# Designing a minibinder against DinB

A tryptophan set in a loop is the most distinctive residue of the site examined here on the bacterial damage-inducible protein DinB. Aromatic residues on helices and charged residues in loops make up much of the surrounding surface.

Target sequence: MHTPEGLRDLHAPTHRKLAELIAHCGALDPESLNRVLEGFGDGTVRLQLHHAVTAERYWVGVIHGKSRDAEDEAEHPDIASLEALRAQVFAVTDGYLAGVSAAELNTPRPMTTWDGKSHDLAPAHVVLRTVTHIYHHMGQVAAMCRLLGHPVTQGVNYPIVG

Starting minibinder, 63 residues: MSKEVEKIIDQAHELNFDGDSEKAGITYDQAEQKARDKVKELEENGGDPEEIKMLKMMLKYLF

All structures and effects on binding came from computation, and none from measurement. Each variant was compared with the reference, the best design up to that point, and its substitutions were discarded unless stated otherwise. Substituted residues always belong to the binder.

## The C-terminal end of helix 3

The first variant combined Y61G and L62V. Y61 had rested against target Y58 and W59, and L62 against the target's loop tryptophan, W114. The pair greatly reduced predicted binding. The binder could not be placed reliably, probably because so much hydrophobic surface was removed, and glycine may also have loosened the helix.

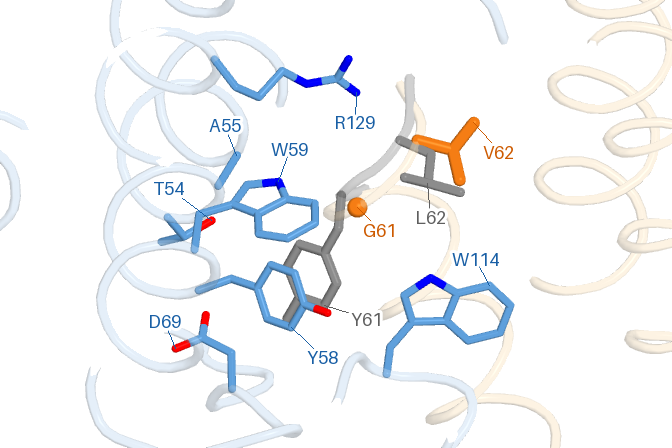
Y61G and L62V, with old side chains in gray, new ones in orange, and target residues including Y58, W59 and W114 in blue. Here and below, any dashes link polar atoms that lie close in one sampled model; the text counts only contacts that most of the models share.

M58T and F63S replaced a methionine lying against target W114 and the terminal residue, whose backbone hydrogen-bonded to target H137. The outcome was a predicted loss of binding. T58 still met the tryptophan, and the backbone of S63 bonded to target H133 as well as H137, so these contacts did not explain the loss.

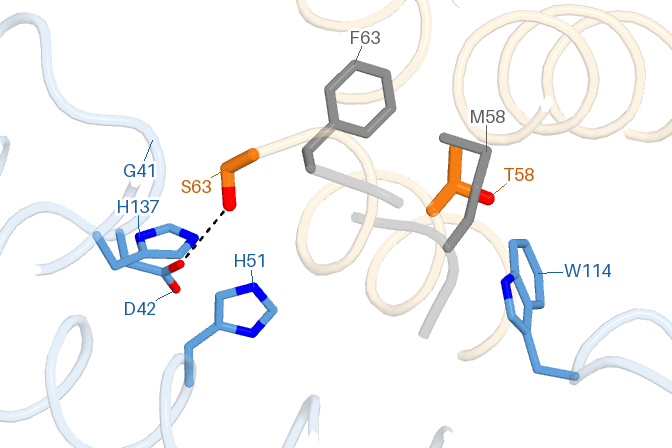
M58T and F63S with target G41, W114 and H137.

M57N altered a residue touching target R68 and W114, while Y61F removed the hydroxyl from the ring beside target Y58 and W59. With both made, the binder was expected to bind better, and this variant became the reference. N57 hydrogen-bonded to target D69 and the backbone of A70, F61 extended its packing to target D69, A70 and W114, and binder K53 formed a salt bridge with D69. An amide plausibly suited this polar loop, although neither substitution was tested alone.

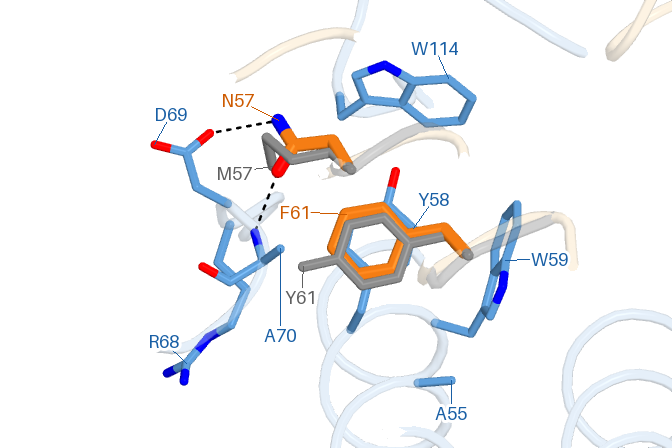
M57N and Y61F with target Y58, W59, D69, A70 and W114.

D20N changed a loop residue with no lasting target contact, and M58A shortened the methionine against target W114. Together they raised predicted binding, and both were carried forward. A58 still reached the tryptophan, while binder F17 gained contact with target W59, and binder F61 with target R68. A smaller side chain may have allowed a closer fit, but removing the charge at position 20 could also have contributed.

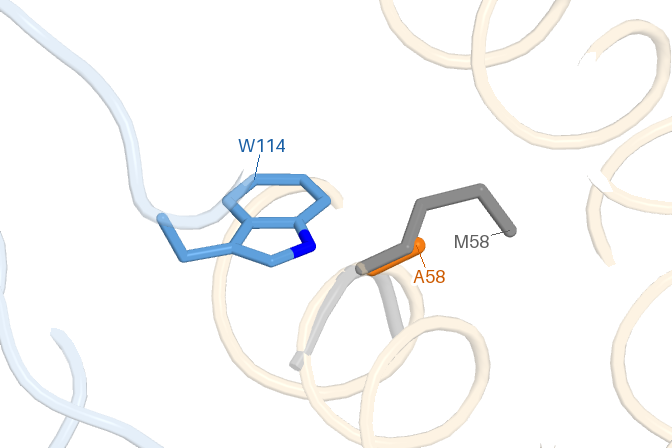
M58A beside target W114.

## Helices 1 and 3 around the target's loops

N16W replaced a helix 1 asparagine bonded to target R129, and N57K the one bonded to target D69 and A70. The result was a large loss of modelled binding. W16 lay against target W59 and R129, but K57 gave up the loop hydrogen bonds and sat near target R68. Repulsion there, with the loss of binder K53's salt bridge to target D69, was a likely contributor.

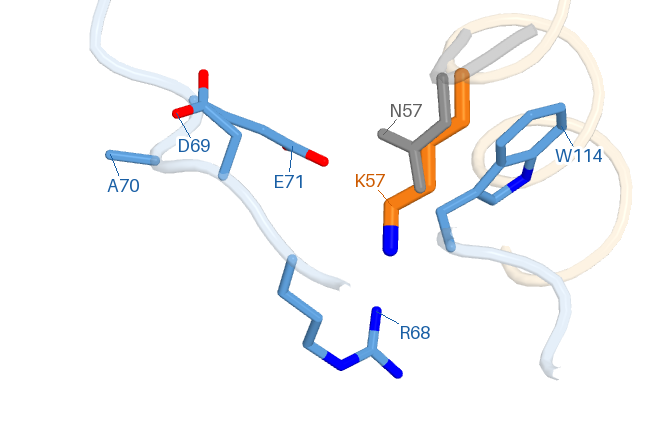
N57K with target R68, D69, A70 and W114.

I9Y enlarged a residue that only grazed target W114 and D115, and F61I removed the ring lodged among target Y58, W59, W114 and residues 68 to 70. So altered, the binder was predicted to bind far worse. Y9 hydrogen-bonded to D115, but I61 no longer reached residues 68 to 70, and binder H13 and F17 each lost packing. Either substitution could have disturbed the fit.

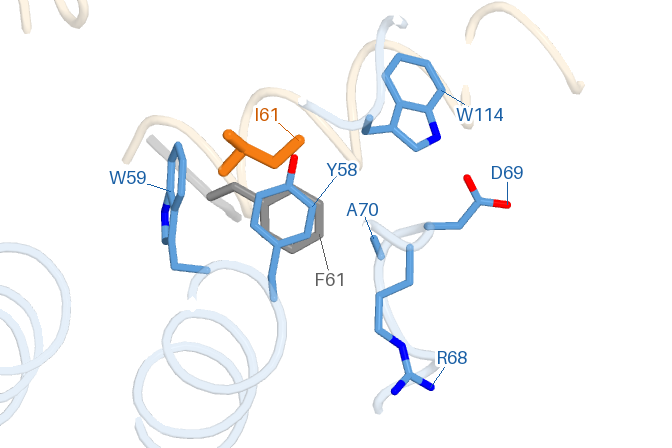
F61I with target Y58, W59, D69, A70 and W114.

F63Y added a hydroxyl to the terminal residue, whose backbone bonded to target H137. This change alone sharply reduced computed binding. Y63 settled against target G41, its backbone bond moved to target H133, and binder N16 lost its hydrogen bond to target R129. Accommodating the hydroxyl apparently shifted the terminus, at a cost elsewhere in the interface.

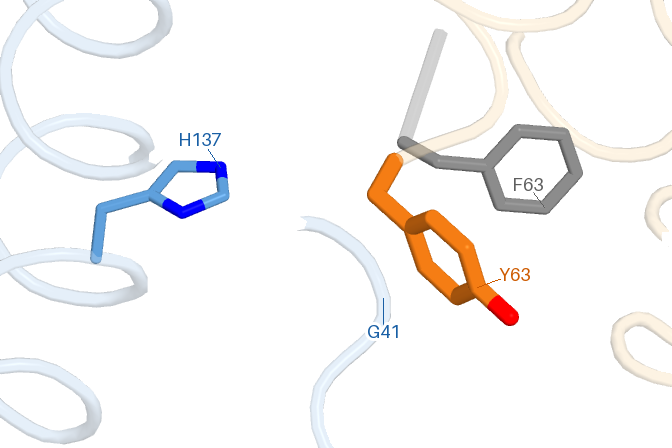
F63Y with target G41 and H137.

H13Q and K53Y replaced a histidine resting on target W114 and the lysine paired with target D69. The predicted outcome was a large loss of binding. Q13 hydrogen-bonded to target D115 and Y53 lay along target R68 and E71, while binder N57 lost its hold on D69. Releasing that aspartate may have been costly, as may the lost packing at position 13.

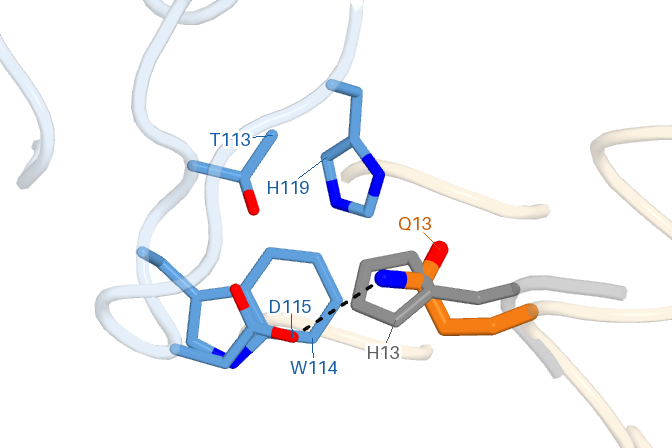
H13Q with target T113, W114, D115 and H119.

## Helix 2 and the aromatic contacts

R36S shortened a helix 2 arginine touching target G41, and N57L replaced the amide bonded to target D69 and A70. With these substitutions, the binder was expected to bind much more weakly. S36 made no persistent contact, and L57 kept only its packing on target W114. Leucine is close to asparagine in size, but its side chain cannot form hydrogen bonds, which probably accounted for part of the loss.

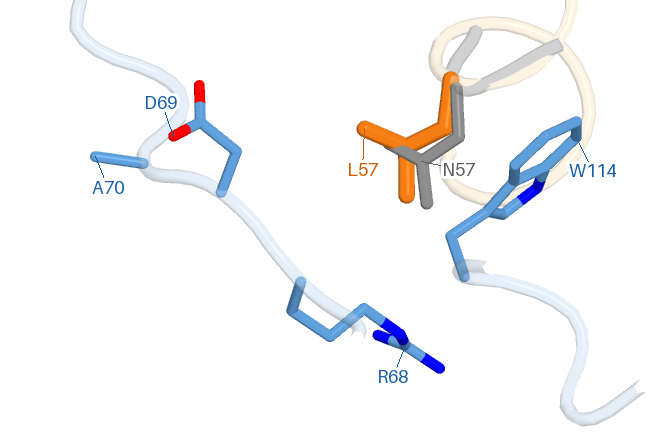
N57L with target R68, D69, A70 and W114.

F61V, made alone, removed the ring that spanned target Y58, W59, W114 and residues 68 to 70. Its effect was to lower predicted binding. Valine retained the aromatic partners but, like isoleucine, fell short of residues 68 to 70. This suggested that the reach of a ring was needed to engage both surfaces.

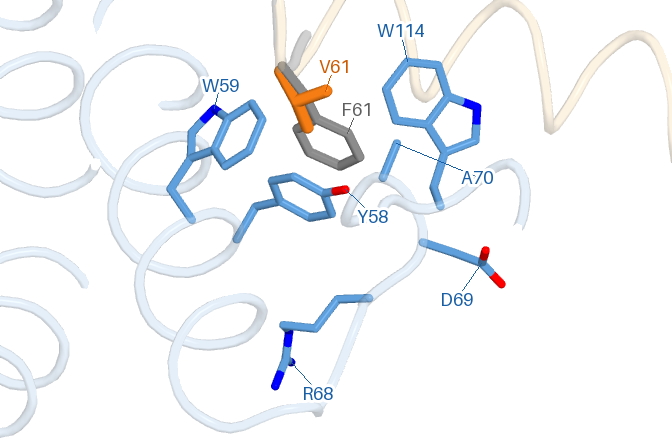
F61V with target Y58, W59, R68, D69, A70 and W114.

F17Y modified a ring contacting target W59, H119 and L121, and F63I replaced the residue whose backbone bonded to target H137. The outcome was a decline in modelled binding. Y17 kept only H119, and I63 had no stable contact with the target. A hydroxyl may have been ill suited to the largely nonpolar patch, though the detached terminus was an equally plausible cause.

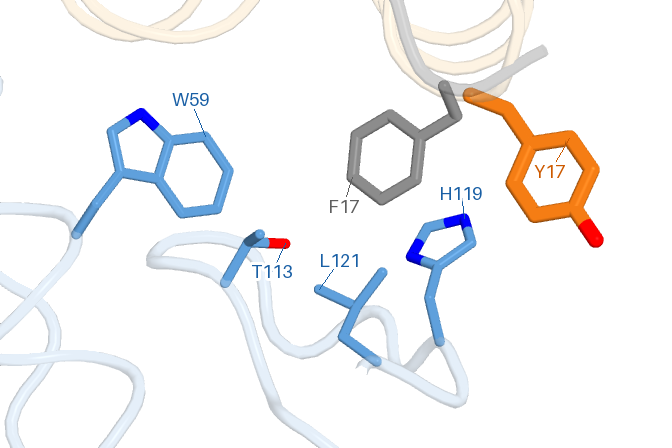
F17Y with target W59, H119 and L121.

R36H replaced the arginine against target G41, and K56W a helix 3 lysine that scarcely reached target A70. Carrying both, the binder was predicted to bind worse. H36 hydrogen-bonded to the backbone of G41, W56 remained at the margin, and binder F61 lost its packing on target W59. The added bulk seemed to offer nothing in return.

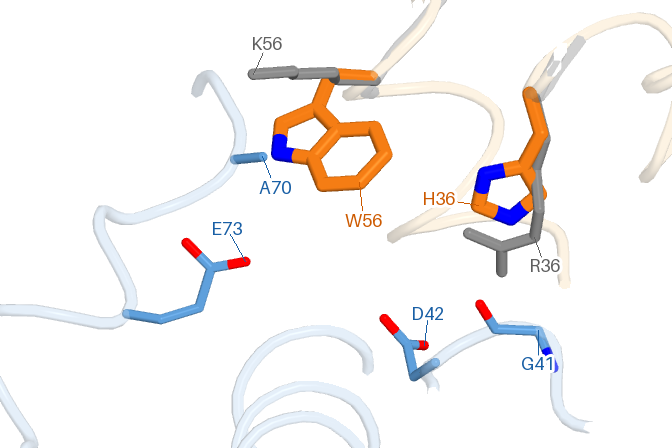
R36H and K56W with target G41, D42, A70 and E73.

## Around target W114 and D69

F61Y restored the hydroxyl to the ring between the target's aromatic residues and its D69 loop, and L62W enlarged a leucine touching target W59 and W114. The pair weakened computed binding. Y61 hydrogen-bonded to the backbone of D69, but neither new residue packed against W59, and W62 lost the leucine's backbone bond to target R129. Tryptophan may have been too large here, although its effect could not be separated from the tyrosine's.

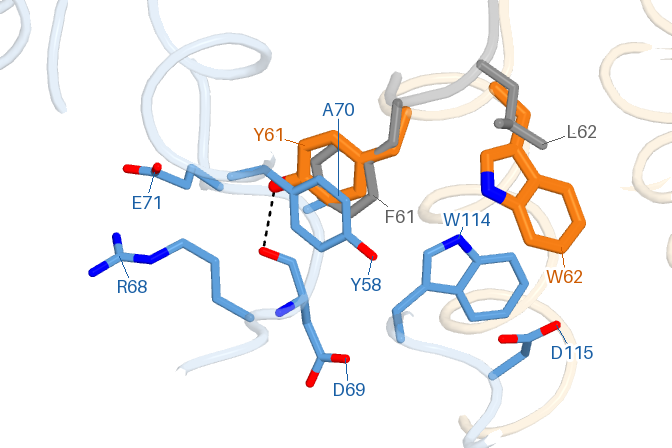
F61Y and L62W with target Y58, D69, W114 and D115.

N57M reverted the asparagine bonded to target D69 and A70, and L62D put a charge in place of the leucine against target W59 and W114. The result was a steep fall in predicted binding. M57 touched only W114, and D62 hardly met the target. The variant probably suffered both from lost hydrogen bonds and from placing a carboxylate on an aromatic surface.

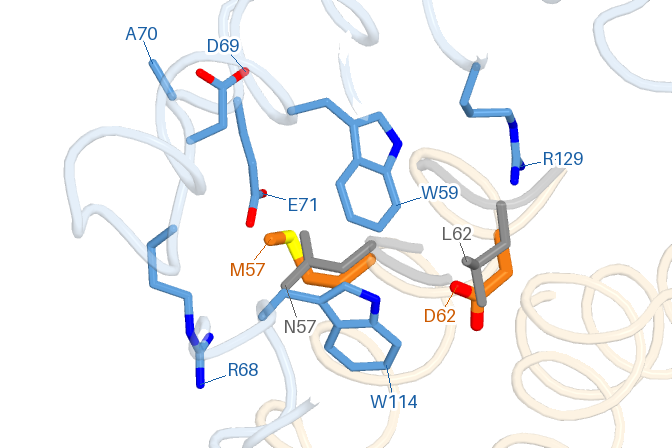
N57M and L62D with target W59, D69, W114 and R129.

H13K replaced the helix 1 histidine that rested on target W114. With this single substitution, the binder was expected to bind better, and the variant became the reference. K13 preserved the tryptophan contact, hydrogen-bonded to target T113 and H119, and formed a salt bridge with target D115. Lysine appeared to suit this mixed surface, offering a hydrocarbon stem for packing and a positive tip for the polar groups.

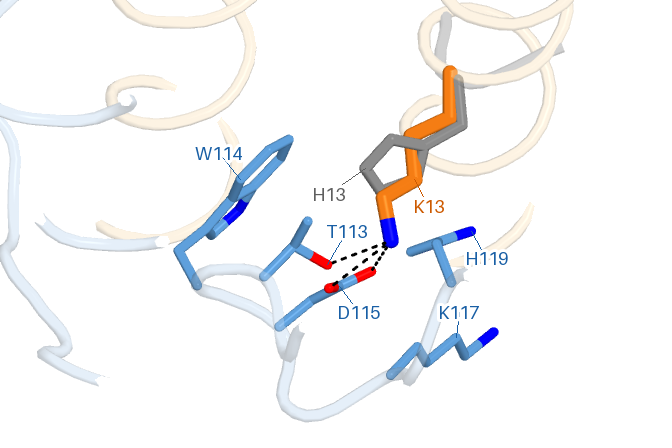
H13K with target T113, W114, D115 and H119.

S21P changed a loop serine with no regular target contact, and N57H the asparagine bonded to target D69 and A70. Their combined effect was to reduce predicted binding. H57 lay against target R68 and W114 and bonded to the backbone of D69, while binder K53 and K60 lost their salt bridges to target D69 and D42, respectively. The ring may have fitted the loop less well than the amide, though an effect of the proline could not be excluded.

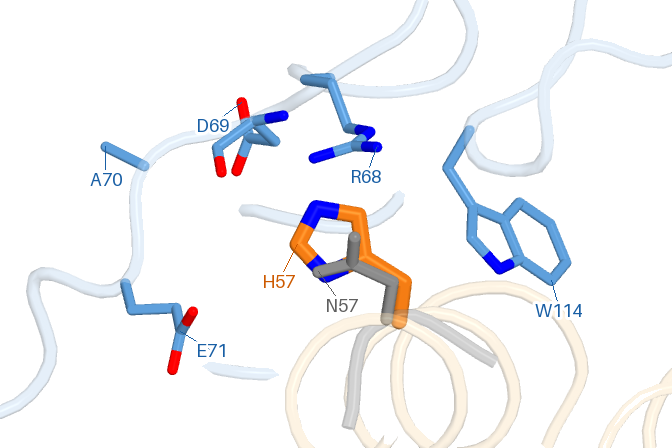
N57H with target R68, D69, A70 and W114.

## The interface as a whole

The best design carried H13K, D20N, M57N, M58A and Y61F. It was predicted to bind far better than the starting design, and its interface was modelled with confidence.

Final sequence: MSKEVEKIIDQAKELNFDGNSEKAGITYDQAEQKARDKVKELEENGGDPEEIKMLKNALKFLF

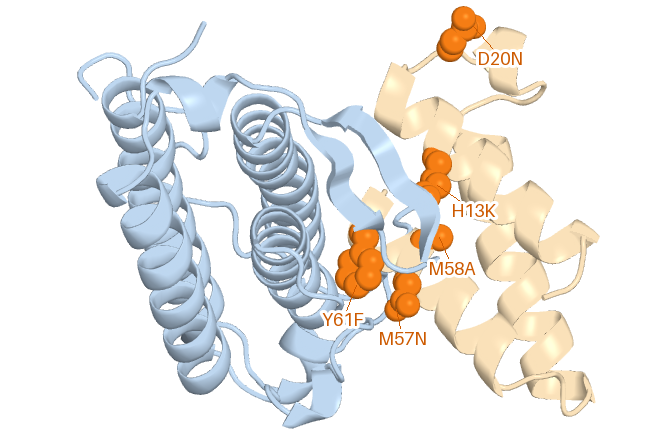
The final complex, with the target in pale blue, the binder in pale orange and the side chains that differ from the start as orange spheres.

The predictions favored a binder that surrounded target W114, using positions 13, 54, 57, 58, 61 and 62, while engaging target D69 and D115. Single substitutions gave the clearest evidence: lysine over histidine at 13, phenylalanine over valine at 61, and phenylalanine over tyrosine at 63. Paired substitutions pointed more tentatively to asparagine at 57 and lysine at 53 for the target's D69 loop, alanine at 58, and nonpolar packing by phenylalanine at 17 and leucine at 62.

The predictions disfavored small or branched aliphatic residues at 61 and a hydroxyl on the terminal ring. Every variant that replaced binder N57 or L62 also had weaker predicted binding, although each carried a second change. On that evidence, the choices to avoid were a nonpolar, positive or bulky side chain at 57 and an acidic or oversized one at 62.